Scientist: How does a nanobody grip a site where arginines and a glutamine sit on a helix, beside hydrophobic side chains and a loop? The target is a DUF2188 domain-containing protein from Mycobacteriaceae.

Target: MSRPDINAGAWYLRARPDGSWDVCEPTTGEAYARVTGDPETGELRVSGDPIAGEAGAEAVRRFLRQFVP

Starting nanobody: QVQLVQSGGGLVQAGGSLRLSCAASVRDGIITLMGWYRQAPGKQRELVADINRGGSTEYADSGKGRFTISRDNAKNTVYLQMNRLKPEDTAVYYCHAFSIGEDAGEAWGQGTQVTVSS

Folding the sequences together gives this model.
Amino acid sequence: MSRPDINAGAWYLRARPDGSWDVCEPTTGEAYARVTGDPETGELRVSGDPIAGEAGAEAVRRFLRQFVP
Amino acid sequence: QVQLVQSGGGLVQAGGSLRLSCAASVRDGIITLMGWYRQAPGKQRELVADINRGGSTEYADSGKGRFTISRDNAKNTVYLQMNRLKPEDTAVYYCHAFSIGEDAGEAWGQGTQVTVSS
């Protein structure tokens, strides 16, 4: 399943070909963190700025909620 | 873009009830997830409850048993019924929605103050 970009308001999550997201400041496009992991299992890893990374991981978890049966 | 308009909220005495509403307007997408978050001064924003298109709900422990989320998919509207309110529930409450389509993403409402006096 291809992964879309996620507009999380304060952060913009740009999907990467390897299945991760860059957590970007939406005005500048600058990446501050990266969220990786298996969206089917819900296991996420964060690298980079811890504030941006935590916010990004939360946005990914919300994204995944839409697919729970 | 998805726009969220909140209504409800206000001042209530402990033990009272409030109902929050949030209507989403979307031009060319489908609202897949709707929910409520809250943020008290000096604290991080936290989940209160969410509900997806299929009706699956999630509740934070702090409001479980007192709060009920529901949605009307035809109106793209989510509701939060809050009963037996406590002073600890005092916060700004934010509506949240996720949409799919070419503009997949999140939207947040403007926030509404809920104040529970003892």

Colleague: Arginine offers both a charge to pair with and a long stem to lie against. Initially, the binder's D50 and E58 pair with target R65, and its E106 with target R62. Numbering runs sequentially along each chain. Every structure here, and every gain, loss or tie, is computed rather than measured.

Scientist: Take the binder's CDR2, with N to H at position 52 and S to K at position 56. N52 hydrogen-bonds to the backbone of target R65 and V68, and S56 to R65.

Colleague: That variant is a poorer predicted binder, with no reliable placement. Lysine may be repelled by R65, or histidine may spoil the backbone bonds; the pair leaves this open.

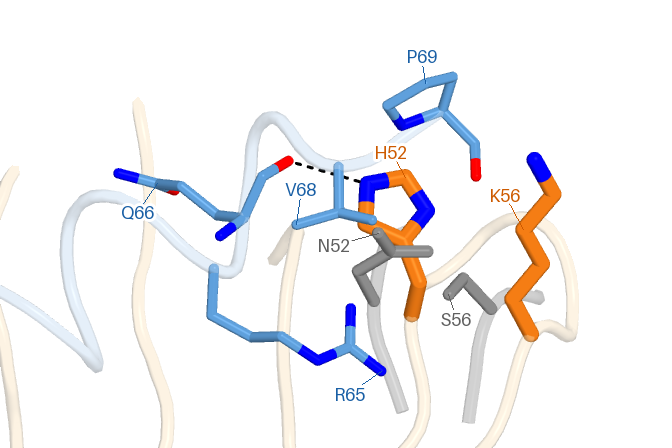
Positions 52 (N to H) and 56 (S to K) near target R65 and V68, with old side chains gray, new ones orange and target residues blue. Throughout, dashed lines are the polar contacts of just the one model drawn; the text follows the consensus of the predictions, so the two can differ.

Scientist: What about L to F at position 33, in CDR1, and H to Y at position 96, in CDR3? Both old residues rest on target R62, and L33 also on R65.

Colleague: It is inferior by the score, and its pose is uncertain. Larger rings may crowd the helix, though either swap could be responsible.

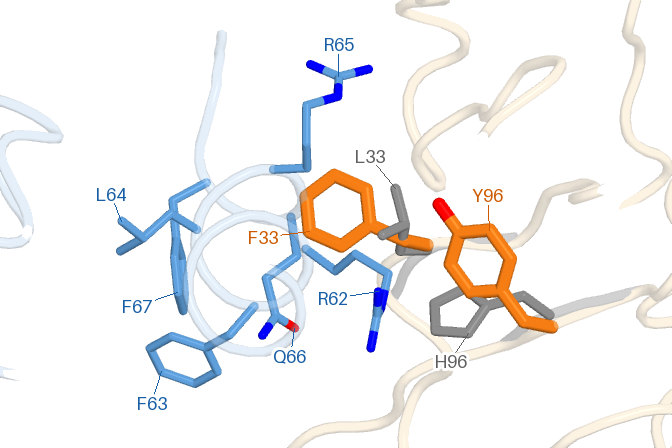
L to F at 33 and H to Y at 96, overlaid on the parent pose near target R62 and R65.

Scientist: And T to G at position 32 with E to R at position 102? T32 in CDR1 packs against and hydrogen-bonds to target Q66; E102 in CDR3 has no stable partner.

Colleague: This is a far better predicted binder and becomes the parent sequence. G32 only grazes Q66, and R102 has no stable partner either. Binder I100 now meets Q66, while framework Y37 and the like-charged R45 leave target R62. Removing threonine may let the loops settle, but neither swap is isolated.

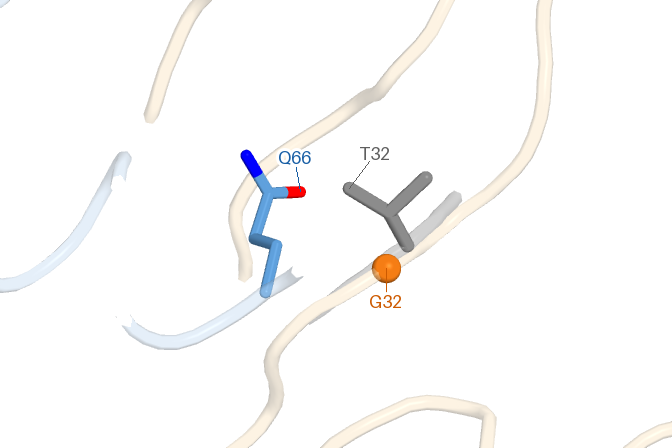
T to G at 32, beside target Q66.

Scientist: In CDR3, consider F to Y at position 98 and E to K at position 106. F98 lies against target I6, R62, F63 and Q66. E106 pairs with R62, touches A8 and bonds backbone to backbone with N7.

Colleague: By the score it is far inferior, and no dependable pose emerges. Lysine would replace attraction to R62 with repulsion, and tyrosine's hydroxyl may suit that partly hydrophobic patch badly.

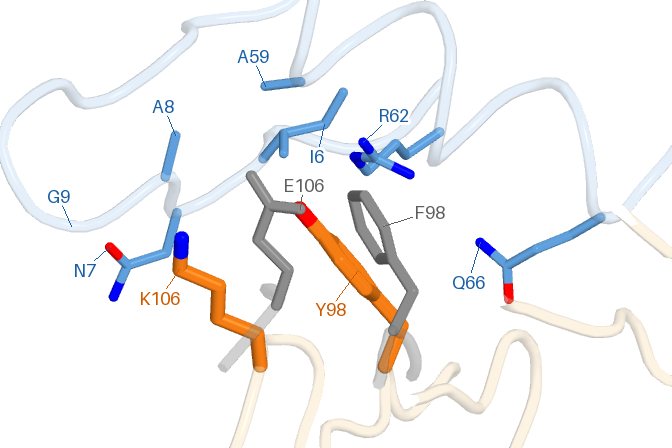
F to Y at 98 and E to K at 106, near target I6, N7 and R62.

Scientist: Suppose we take G to S at position 32, which grazes target Q66, and F to L at position 98, on that same patch?

Colleague: We get a much poorer predicted binder. S32 packs and hydrogen-bonds with Q66, but L98 only brushes R62, F63 and Q66, the pose moves, and binder I100 loses Q66. The new bond apparently cannot compensate.

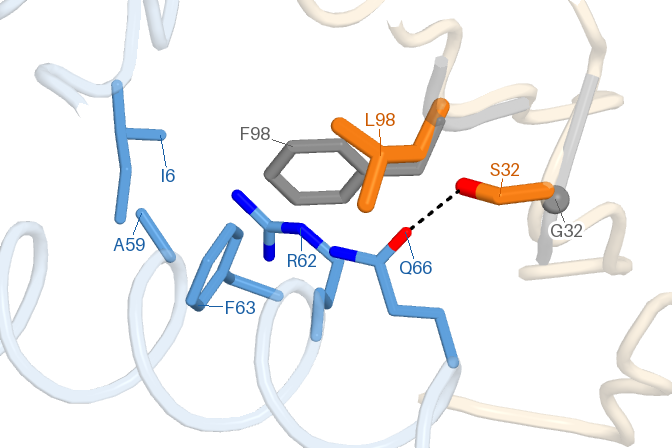
F to L at 98 and G to S at 32, near target F63 and Q66.

Scientist: How about L to P at position 33 and A to L at position 104? L33 now lies against target R62, R65 and Q66. A104 in CDR3 touches F63 and shares a backbone bond with N7.

Colleague: The variant is far inferior by the score, without a trustworthy pose. Proline could distort CDR1, or leucine could overfill the space beside F63.

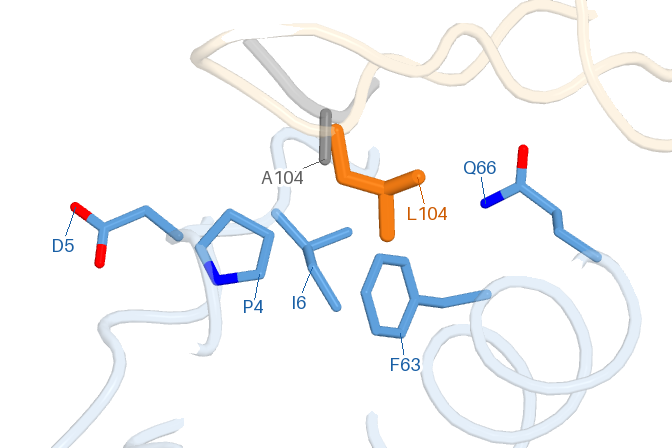
A to L at 104, overlaid on the parent pose near target I6 and F63.

Scientist: What does F to L at position 98 do alone, replacing the ring against target I6, R62, F63 and Q66?

Colleague: It gives a poorer predicted binder. Leucine keeps F63 and Q66 but misses I6 and R62, and binder E106 loses target A8. The ring probably spans the patch better. The earlier pair fell further, suggesting that serine at 32 added a cost.

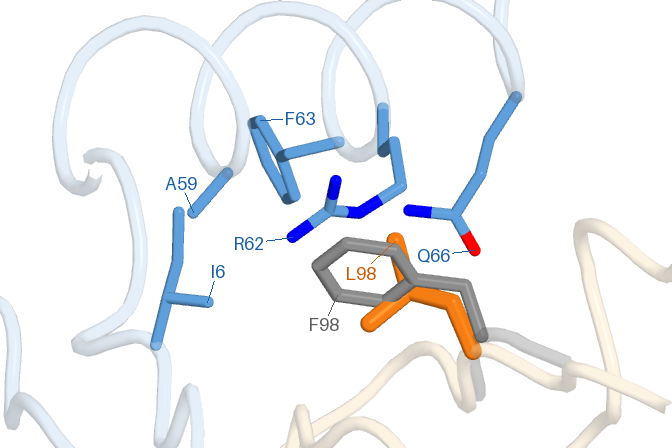
F to L at 98, near target I6, R62, F63 and Q66.

Scientist: And L to Y at position 33 alone, where leucine meets target R62, R65 and Q66?

Colleague: That is a far poorer predicted binder, with no settled placement. An aromatic ring is probably too bulky here, consistent with the earlier phenylalanine variant.

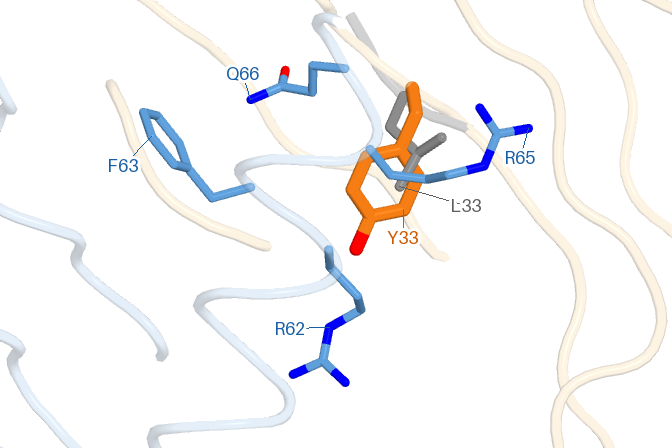
L to Y at 33, overlaid on the parent pose near target R62, R65 and Q66.

Scientist: Take G to R at position 32 with L to S at position 33. Glycine skims target Q66, while leucine covers it and both arginines.

Colleague: By the score this is much inferior, and the pose is unreliable. Serine would give up hydrophobic packing, while arginine adds bulk and positive charge near an already positive helix. Either could hurt.

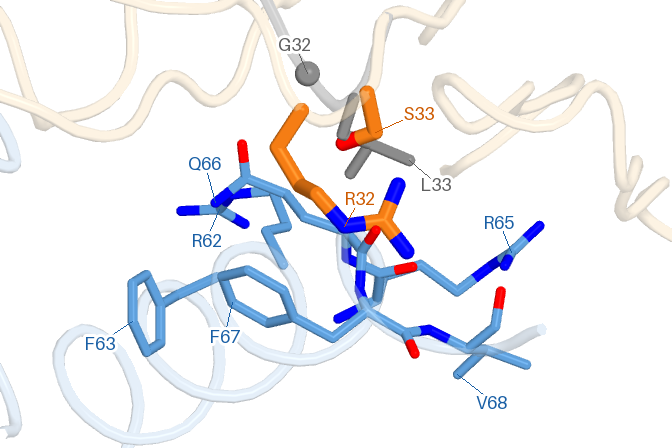
G to R at 32 and L to S at 33, overlaid on the parent pose near target R62, R65 and Q66.

Scientist: What of I to R at position 100? This CDR3 isoleucine rests on target Q66 and F67.

Colleague: The result is a far poorer predicted binder that cannot be placed with confidence. A compact hydrophobic side chain probably suits F67 better than a long charged one.

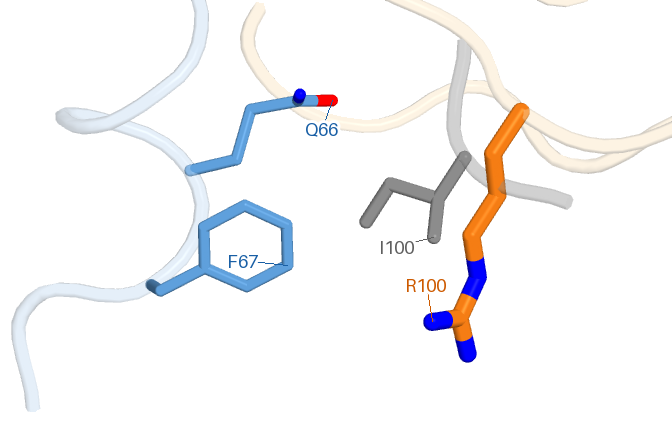
I to R at 100, overlaid on the parent pose beside target Q66 and F67.

Scientist: And D to P at position 103, a CDR3 residue with no lasting target contact?

Colleague: It is superior by the score and becomes the parent sequence. P103 packs against target D5. Binder R102 now lies on P4 and hydrogen-bonds to the S2 backbone, although binder I100 loses Q66. Proline may hold CDR3 in a useful shape, and it removes a negative charge near D5.

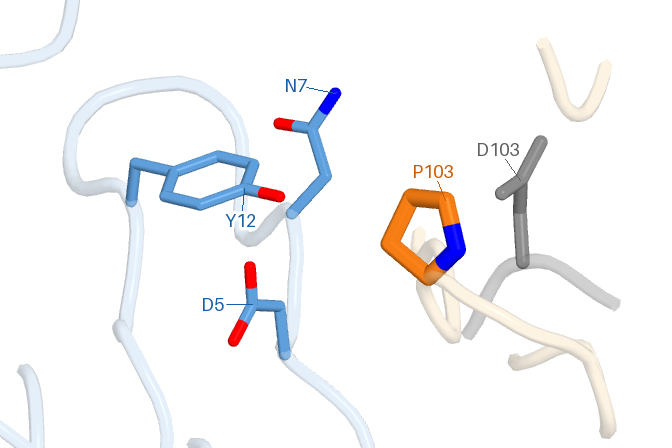
D to P at 103, near target D5, N7 and Y12.

Scientist: Consider G to Y at position 32 and I to N at position 100. G32 just reaches target Q66, and I100 lies on F67.

Colleague: That makes a much poorer predicted binder. Y32 packs on Q66 and binder A104 gains target P4, but binder L33 and N52 lose Q66, and N100 finds no stable partner. Tyrosine may displace its neighbours, while asparagine forfeits the hydrophobic contact.

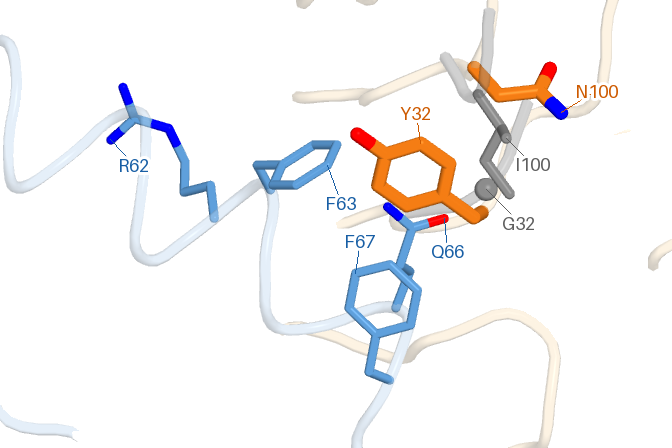
I to N at 100 and G to Y at 32, near target Q66 and F67.

Scientist: What about L to Y at position 33 with P to G at position 103? L33 packs on target R62, R65 and Q66, with a backbone bond to Q66; P103 touches D5.

Colleague: It is far inferior by the score, lacking a credible pose. Tyrosine alone did this to the previous parent, so glycine's part is unclear.

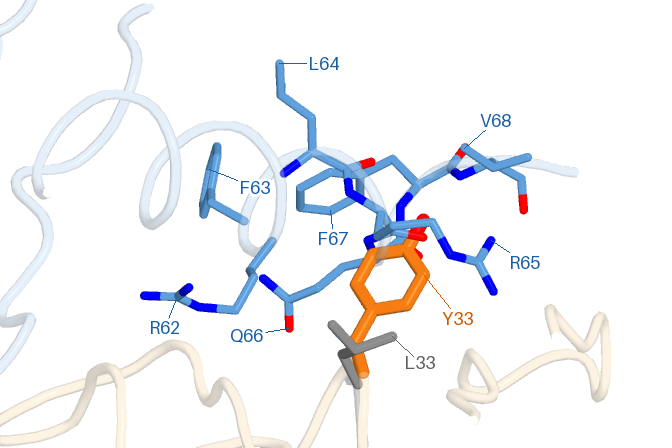
L to Y at 33, overlaid on the parent pose near target R62, R65 and Q66.

Scientist: And H to D at position 96, where histidine leans on target R62?

Colleague: This is a far poorer predicted binder, even though D96 forms a salt bridge with R62. The contacts don't explain the drop. Perhaps the ring's packing matters, or partly burying a carboxylate costs too much.

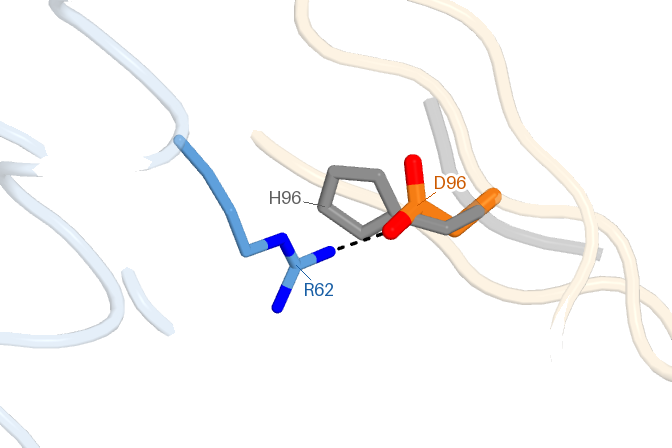
H to D at 96, beside target R62.

Scientist: Take S to A at position 99 and G to T at position 105, both in CDR3. S99's backbone bonds to target Q66, and G105 grazes N7.

Colleague: A better predicted binder results, and it becomes the parent sequence. Binder T105 and P103 now pack on N7, while A99 only brushes Q66 and binder L33 loses its backbone bond there. Closer packing on the target's loop may outweigh those losses, but the swaps cannot be credited separately.

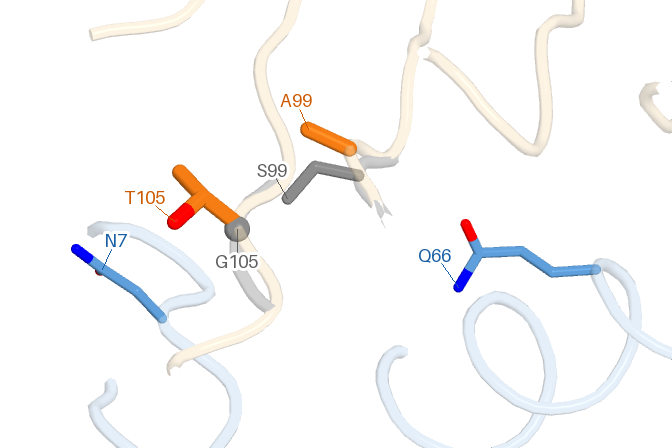
G to T at 105 and S to A at 99, near target N7 and Q66.

Scientist: What about N to Q at position 52? N52 bonds to the backbone of target R65 and V68 and touches Q66.

Colleague: It is inferior by the score. Q52 bonds to the backbone of R65, Q66 and V68, binder Y37 regains R62, and binder R102 bonds to the R3 backbone. However, binder S56 loses its bonds to R65, and L33 leaves R62. The longer side chain probably nudges its neighbours out of position.

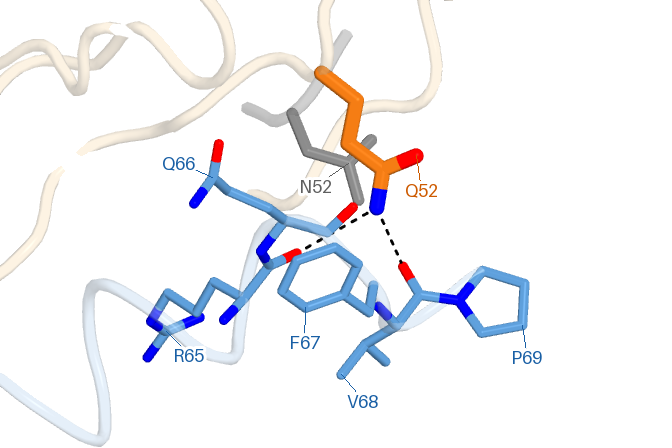
N to Q at 52, near target R65, Q66 and V68.

Scientist: Which design comes out best?

Colleague: The standing parent sequence, carrying G32, A99, R102, P103 and T105. It is a far better predicted binder than the start, with a confidently modelled interface.

Final nanobody: QVQLVQSGGGLVQAGGSLRLSCAASVRDGIIGLMGWYRQAPGKQRELVADINRGGSTEYADSGKGRFTISRDNAKNTVYLQMNRLKPEDTAVYYCHAFAIGRPATEAWGQGTQVTVSS

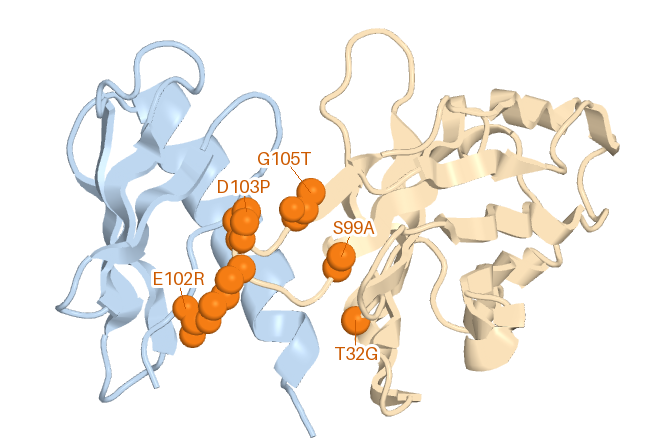
The final complex, with the target pale blue, the binder pale orange and side chains that differ from the start as orange spheres.

Scientist: So what does this target want from a binder?

Colleague: Along the target helix, the predictions favor leucine at binder position 33, histidine at 96 and phenylalanine at 98, packing around R62. They retain acidic D50 and E58 for target R65 and E106 for R62, with short, polar N52 and S56 supplying hydrogen bonds. Along the target's N-terminal loop, they favor R102, a rigid P103 and T105, with A104 and E106 bonding backbone to backbone. Glycine at 32 and isoleucine at 100 are also preferred.

They disfavor tyrosine at 33, aspartate at 96, leucine at 98, arginine at 100 and glutamine at 52. Paired swaps suggest, less firmly, avoiding larger residues at 32 and 104 and lysine facing the arginines. An added hydrogen bond or salt bridge is no guarantee of a predicted gain.